Designing a minibinder against a PadR family transcriptional regulator

The starting design was an 89-residue minibinder, modelled with an N-terminal loop and two helices against a PadR family transcriptional regulator from Salinirubellus salinus, possibly a single domain of that protein. All structures and outcomes here were computed, with effects on binding inferred from predicted complexes and never measured.

Target: MHNLSSFQRDLLITVAGMGPISGTEIKDHIEERWGEEVNHSRLYPNLEDLAMMNLIRINKNTGGRHNHYSVMPMGERNITSYREWESNHLDEEEDAEREENDEIE

Starting design: NPGALPPRPGETPEQTRERNRERRIQVDTHIKTADKAIAELAAAEKAKTDEPADVVVQKTIDKYFPIFEPGVRKEVEAEVAADEAAAAQ

Structure prediction before any mutation:
């Protein structure tokens, strides 16, 4: 399965932007951003699924009490590909805006 | 088991427990396999530098896992070819 759920994509972006990061920190940031609780039975299975897809790494070899999560190179590529898809369909004006600014200047 | 899945409709508690046991084995096997490969490669790299261990681990991931990103492989192949050409002069 190459497609991510909306929740999984938000987890992946959070890990990529803030990693290395603990599960508790991920939970806190998502809850703060969206103003709703995220329970453990939703959070951790989805992080494990992302790891099984090789998009993130779960580091259990730390000396700490909590797992840490970091993005893998394939996870970075997945994010970049999704952003490119968005630009091609939603933000098509980036190149046109650049050309317009050149004409004005 | 923070990754435990909730029961499916129609599942007995024993069936839920067995499904979660199988998932735990699968997930932990994946994590330990990746950790072992990264640790072995990073140990070899750490012997060559005084950089902090966490920096060496990240460089190891970047160096040895790009094979899952075809564009990166092509970029590295071009860089190696350029280095070889420069050394031949």
């Amino acid at each position: 399965m190459h497609n991510l759920s909306s929740f999984q994509r938000d987890l992946l972006i959070t890990v990529a932007g803030m990693g290395p990061i603990s599960g508790t920190e991920i939970k806190d940031h998502i809850e703060e951003r969206w103003g709703e609780e995220v329970n453990h039975s939703r959070l951790y299975p989805n992080l494990e699924d992302l790891a099984m897809m090789n998009l993130i790494r779960i580091n259990k070899n730390t000396g700490g009490r909590h797992n840490h999560y970091s993005v893998m190179p394939m996870g970075e590529r997945n994010i970049t590909s999704y952003r490119e898809w968005e630009s091609n369909h939603l933000d098509e004006e980036e190149d046109a805006e650049r050309e317009e600014n050149d004409e004005i200047e | 088991n923070p990754g435990a899945l909730p029961p499916r409709p129609g599942e007995t508690p024993e069936q839920t427990r067995e499904r979660n046991r199988e998932r735990r084995i699968q997930v932990d096997t994946h994590i330990k396999t990746a950790d072992k490969a990264i640790a072995e490669l990073a140990a070899a790299e750490k012997a060559k530098t005084d950089e902090p261990a966490d920096v060496v681990v990240q460089k190891t991931i970047d160096k040895y896992f790009p094979i899952f990103e075809p564009g990166v492989r092509k970029e590295v192949e071009a860089e190696v070819a350029a280095d070889e050409a420069a050394a031949a002069q």

The binder's loop rested on the target's Tyr44 and Pro45. Its first helix ran from the target's acidic Glu48 and Asp49, past Met52 and Ile58, to the basic Lys60 and Arg57. Its second helix covered the target's Met72, Pro73 and Met74. Every replacement below is in the binder, and each variant is compared with its parent, the best design up to that point.

Variant 1. With Phe65→Trp and Glu69→Ser, the modelled interface deteriorated sharply. Phe65 had lain against the target's Met72, while Glu69 only grazed Met74 and Arg77. The variant could not be placed reliably. The larger ring may have fitted poorly, but the two replacements cannot be separated.

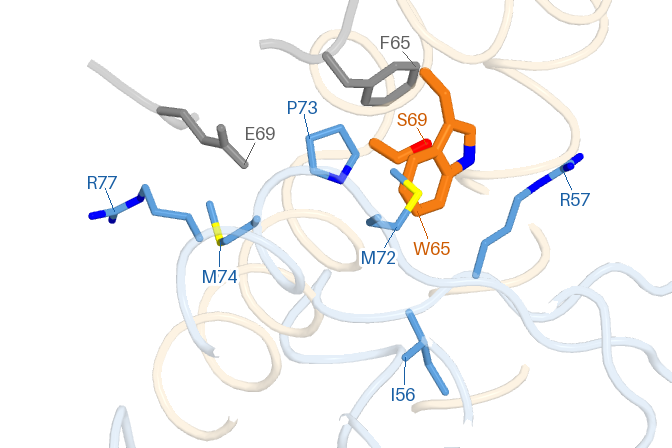
Phe65→Trp and Glu69→Ser overlaid on the parent's pose near the target's Met72, Met74 and Arg77, with old side chains gray, new ones orange and target residues blue. Each close-up shows one of several predicted models, with close polar atoms joined by dashes; the description keeps to bonds found in a majority of the models.

Variant 2. Arg23→Asn with Phe68→Leu was expected to hurt greatly, and gave no dependable pose. Arg23 had formed salt bridges with the target's Glu48 and Asp49 and a hydrogen bond to the Pro45 backbone, a network that short, neutral asparagine is unlikely to reproduce. Shrinking Phe68, which had rested on the target's Met74, may also have mattered.

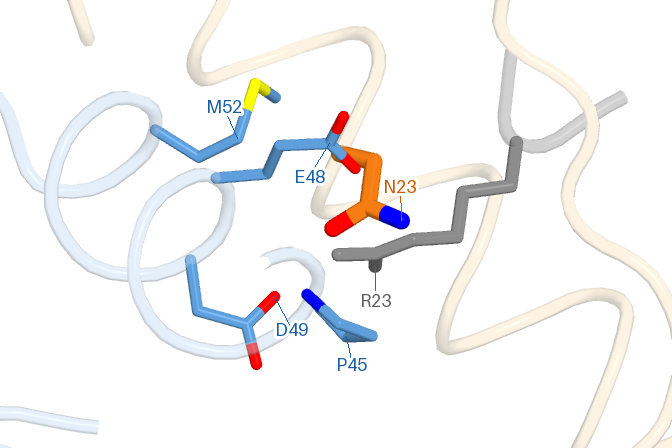
Arg23→Asn overlaid on the parent's pose beside the target's Pro45, Glu48 and Asp49.

Variant 3. Ile31→Val and Asp35→Asn produced a much weaker predicted binder, with an uncertain pose. Ile31 had packed against the target's Ile58 and Lys60, and Asp35 had paired with Arg57. Both shapes were nearly preserved, but a methyl group and a negative charge disappeared together.

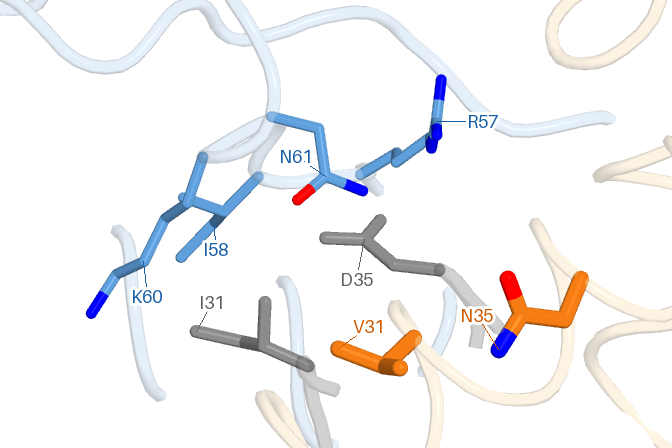
Ile31→Val and Asp35→Asn overlaid on the parent's pose near the target's Arg57, Ile58 and Lys60.

Variant 4. After Lys36→Ile, the modelled interface improved greatly, and this variant became the parent. Neither side chain touched the target consistently, so the effect was probably indirect. The pose shifted: the binder's Ile38, Leu41 and Asp54 gained contacts with the target's Met72, Pro73 and Met74, respectively. The binder's Ile61 left that patch, and its Arg24 lost a potentially repulsive approach to the target's Lys60.

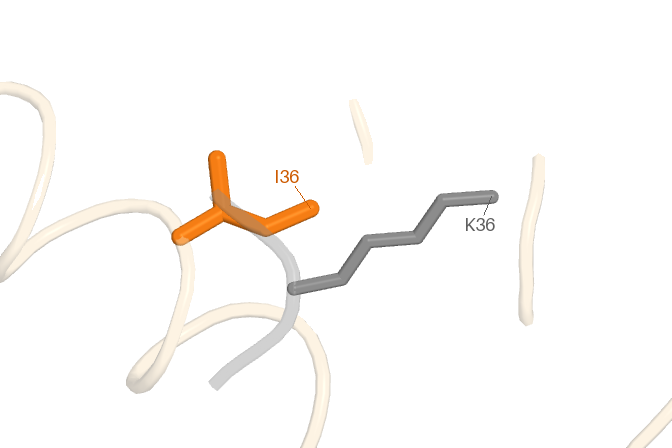
Lys36→Ile, with no target residue near enough to draw.

Variant 5. Arg23→Lys plus Asp28→Thr was expected to be a far weaker binder. Lysine kept arginine's hydrogen bond and both salt bridges. Threonine, however, only brushed the target's Lys60, with which Asp28 had paired, and the binder's Ile38 lost Met72. The missing charge pair is a plausible cause, though it was not isolated.

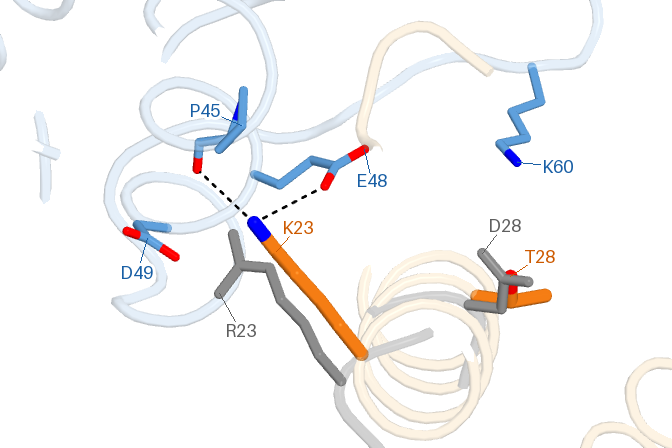
Arg23→Lys and Asp28→Thr with the target's Pro45, Glu48, Asp49 and Lys60.

Variant 6. Combining Arg24→His and Val27→Ala caused a large deterioration in the modelled interface, leaving the placement unclear. Arg24 had no persistent contact in this parent, whereas Val27 lay on the target's Glu48 and Met52. Alanine may have left that surface underfilled, although losing a positive charge near Glu48 could also have contributed.

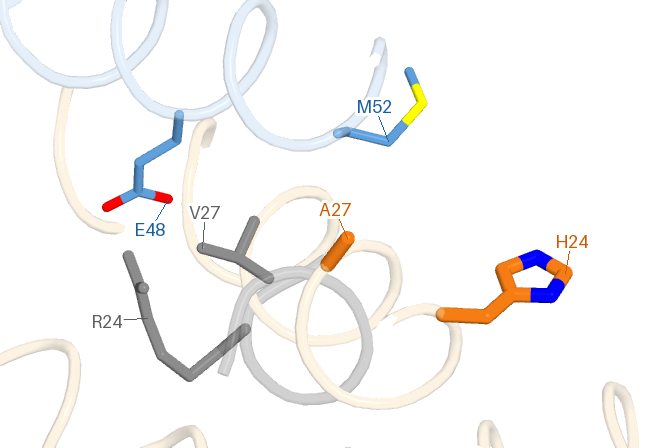
Arg24→His and Val27→Ala beside the target's Glu48 and Met52.

Variant 7. Leu5→Ala with Arg24→Tyr was predicted to hurt badly, and no reliable pose emerged. Leu5 had covered the target's Pro45, a nonpolar contact that alanine would struggle to reach. Position 24 again lost its charge, so either replacement could be responsible.

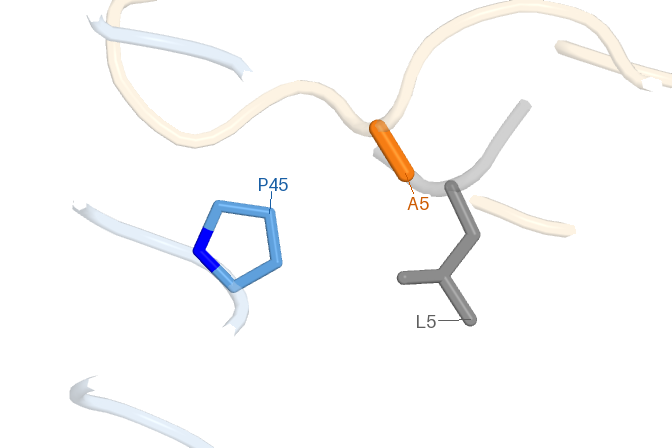
Leu5→Ala beside the target's Pro45.

Variant 8. Ile31→Thr left the modelled interface about as good as before and was not adopted. Isoleucine's packing on the target's Ile58 and Lys60 dwindled to a faint touch on Ile58. The position apparently tolerated a smaller, more polar side chain.

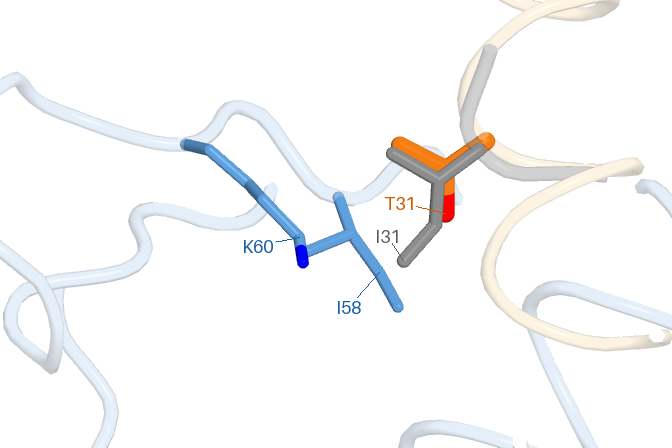
Ile31→Thr beside the target's Ile58 and Lys60.

Variant 9. Asp35→Gln alone was expected to give a much weaker binder. Aspartate had formed a salt bridge with the target's Arg57, and the neutral amide gave no trustworthy pose. Together with variant 3, this suggested that negative charge mattered here.

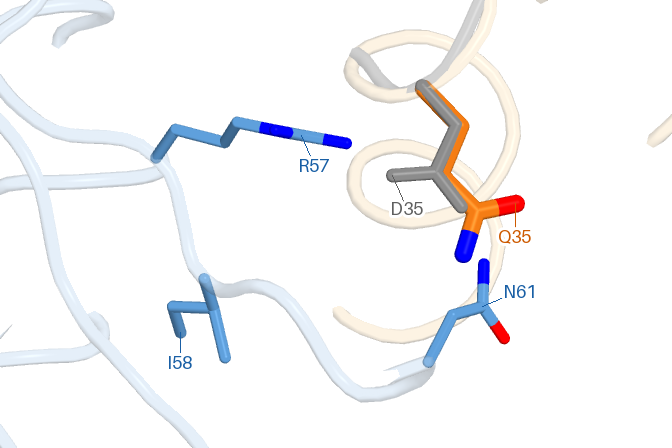
Asp35→Gln overlaid on the parent's pose near the target's Arg57 and Ile58.

Variant 10. Pro2→His and Leu5→Val were expected neither to help nor to hurt, so the parent stayed. Histidine kept proline's contact with the target's Tyr44 and added His40, while valine still covered Pro45. The extra loop contact brought no evident net benefit.

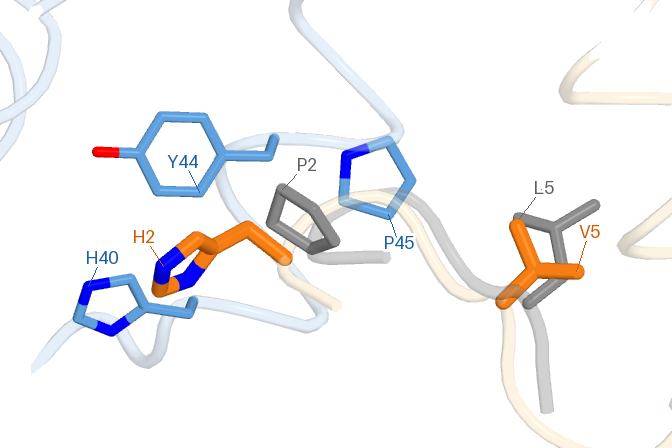
Pro2→His and Leu5→Val with the target's His40, Tyr44 and Pro45.

Variant 11. With Ile36→Glu, the modelled interface deteriorated severely and the pose became uncertain. Isoleucine had no steady target contact to lose, so contacts do not explain this. Since both lysine and glutamate fared far worse than isoleucine, the position seemed to favor a nonpolar side chain over either charge.

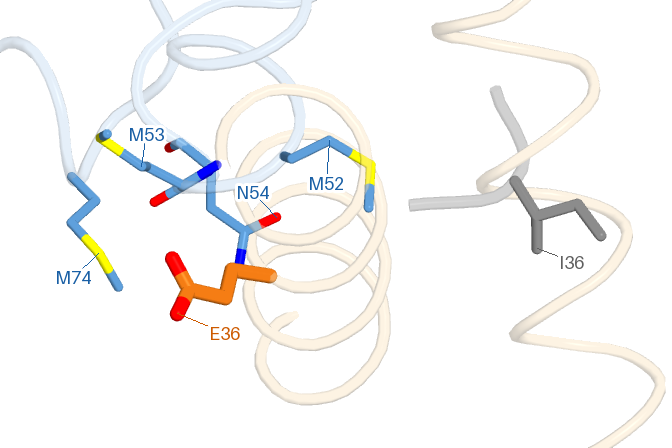
Ile36→Glu overlaid on the parent's pose near the target's Met52, Met53, Asn54 and Met74.

Variant 12. Asp28→Glu together with Glu69→Met was expected to help, and both were carried forward. Glutamate preserved the salt bridge to the target's Lys60 with a longer side chain, while position 69 made no lasting contact before or after. The added reach might suit that pairing, but the contacts do not reveal which replacement helped.

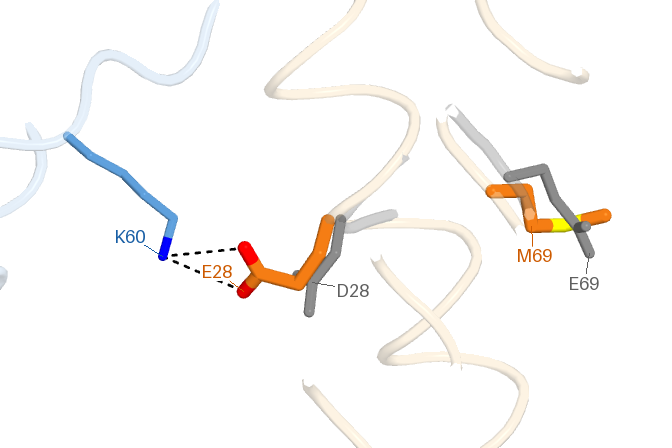
Asp28→Glu and Glu69→Met, shown with the target's Lys60.

Variant 13. Asp35→Glu and Ile61→Leu made little difference to the modelled interface and were not kept. Position 61 skimmed the target's Asn54 either way. Glutamate lost the salt bridge to Arg57, suggesting that negative charge at position 35 mattered more than that exact pairing.

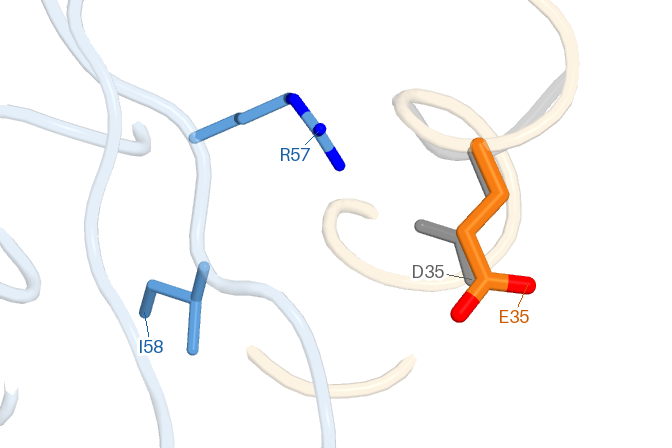
Asp35→Glu near the target's Arg57 and Ile58.

Variant 14. Glu28→Tyr plus Asp54→Tyr was expected to bind far more weakly, and the complex had no dependable pose. Glu28 had paired with the target's Lys60, while the binder's Asp54 had paired with Arg77 and packed on Met74. Bulky neutral rings can replace neither salt bridge, though the share of each is unknown.

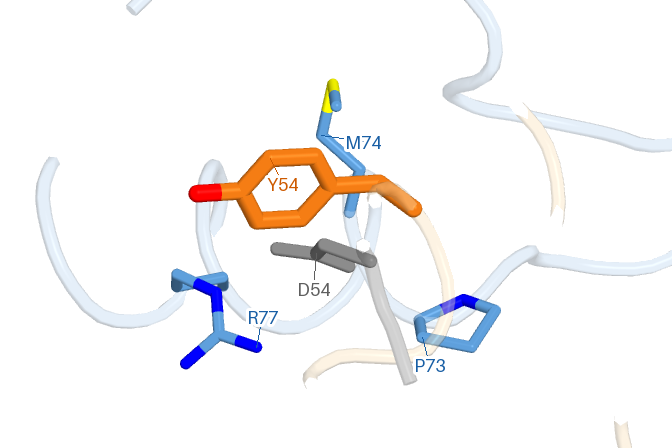
Asp54→Tyr overlaid on the parent's pose beside the target's Pro73, Met74 and Arg77.

Variant 15. The modelled interface deteriorated with Ala4→Ser and Ile31→Val. Serine lost alanine's marginal touch on the target's Pro45, while valine still packed on Ile58 and Lys60. A salt bridge that the parent's Arg24 made with the target's Glu48 also vanished. These modest changes do not clearly explain the decline.

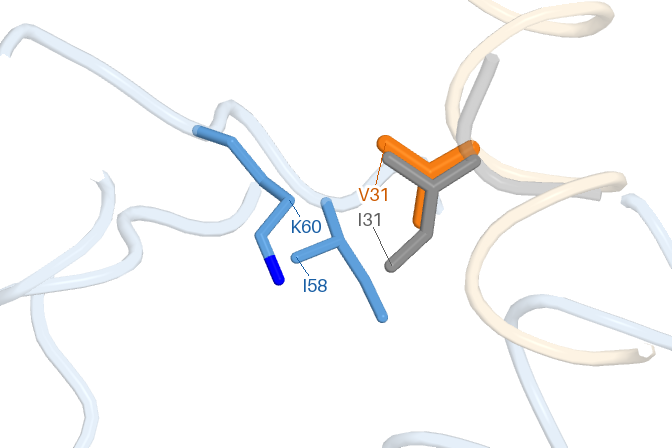
Ile31→Val beside the target's Ile58 and Lys60.

Variant 16. Ala34→Met with Phe65→Tyr was expected to be a stronger binder and became the parent. Alanine had only grazed the target's Arg57, whereas the long, flexible methionine reached Met72, which the binder's Val57 no longer touched. Neither ring at position 65 made steady contact. The new nonpolar packing may explain the gain, but it was not tested alone.

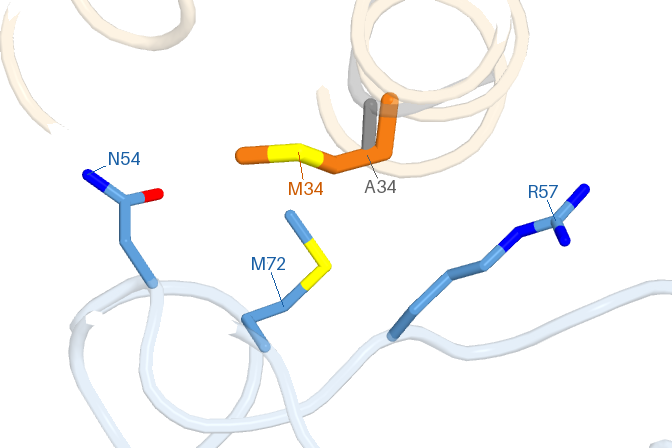
Ala34→Met with the target's Asn54, Arg57 and Met72.

Variant 17. Asp35→Lys was expected to hurt substantially. The salt bridge to the target's Arg57 disappeared, lysine found no stable partner, and the binder adopted a different pose. Repulsion from Arg57 is a reasonable inference, consistent with only acidic residues having been tolerated here.

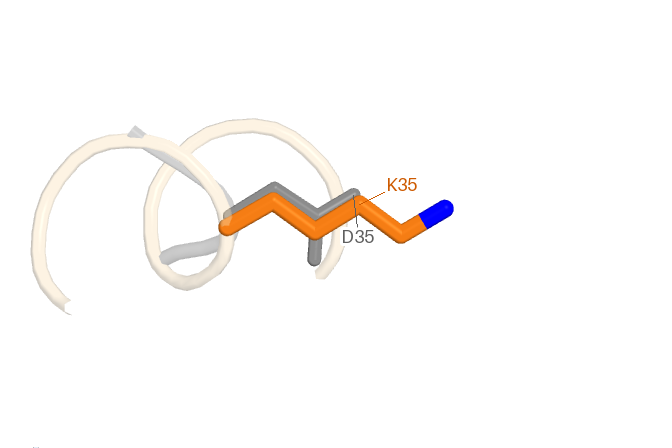
Asp35→Lys with the parent laid onto the new pose and no target residue near enough to draw.

Variant 18. Under Arg24→Lys and Ala53→Val, the modelled interface held roughly level, and the parent was retained. Lysine kept the charge but lost the salt bridge to the target's Glu48. Valine packed on Pro73 as alanine had, while the binder's Leu41 lost that contact. The Arg24 bridge therefore appeared dispensable in this combination.

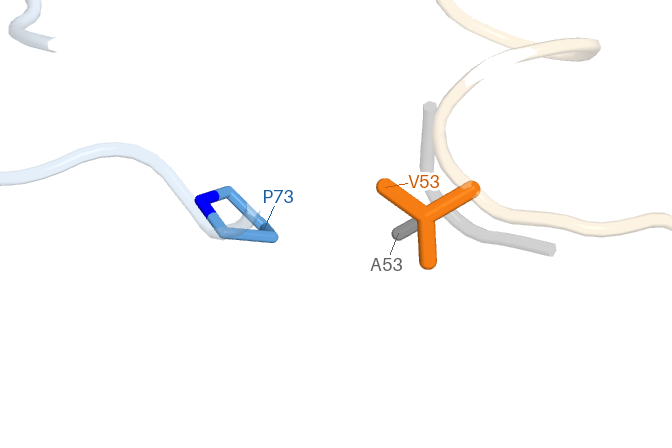
Ala53→Val beside the target's Pro73.

The best design overall was variant 16, carrying Asp28→Glu, Ala34→Met, Lys36→Ile, Phe65→Tyr and Glu69→Met. Its interface was confidently modelled, and it was expected to be a far stronger binder than the starting design.

Final design: NPGALPPRPGETPEQTRERNRERRIQVETHIKTMDIAIAELAAAEKAKTDEPADVVVQKTIDKYYPIFMPGVRKEVEAEVAADEAAAAQ

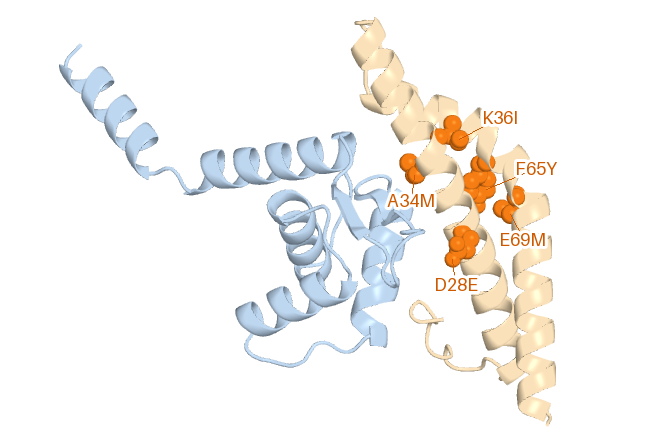
The final complex, with the target pale blue, the binder pale orange and the side chains that differ from the start as orange spheres.

For this target, the predictions favored complementary charges along the binder's first helix: a long basic side chain at 23 facing the target's Glu48 and Asp49, and acids at 28 and 35 facing Lys60 and Arg57. The binder's Asp54 added a pairing with Arg77. Of these, only position 35 was tested alone.

The favored design also covered the target's nonpolar surfaces, with Leu5 on Pro45, Val27 on Met52, Met34 and Ile38 on Met72, and Leu41 and Ala53 on Pro73. Isoleucine at 36 gave the largest predicted gain without steadily touching the target, while positions 2 and 31 allowed some latitude.

The predictions argued most clearly against a charge at 36 and a neutral or positive residue at 35. With less certainty, because the replacements came in pairs, they also disfavored removing the charges at 23, 24, 28 and 54 or trimming 5 and 27 to alanine.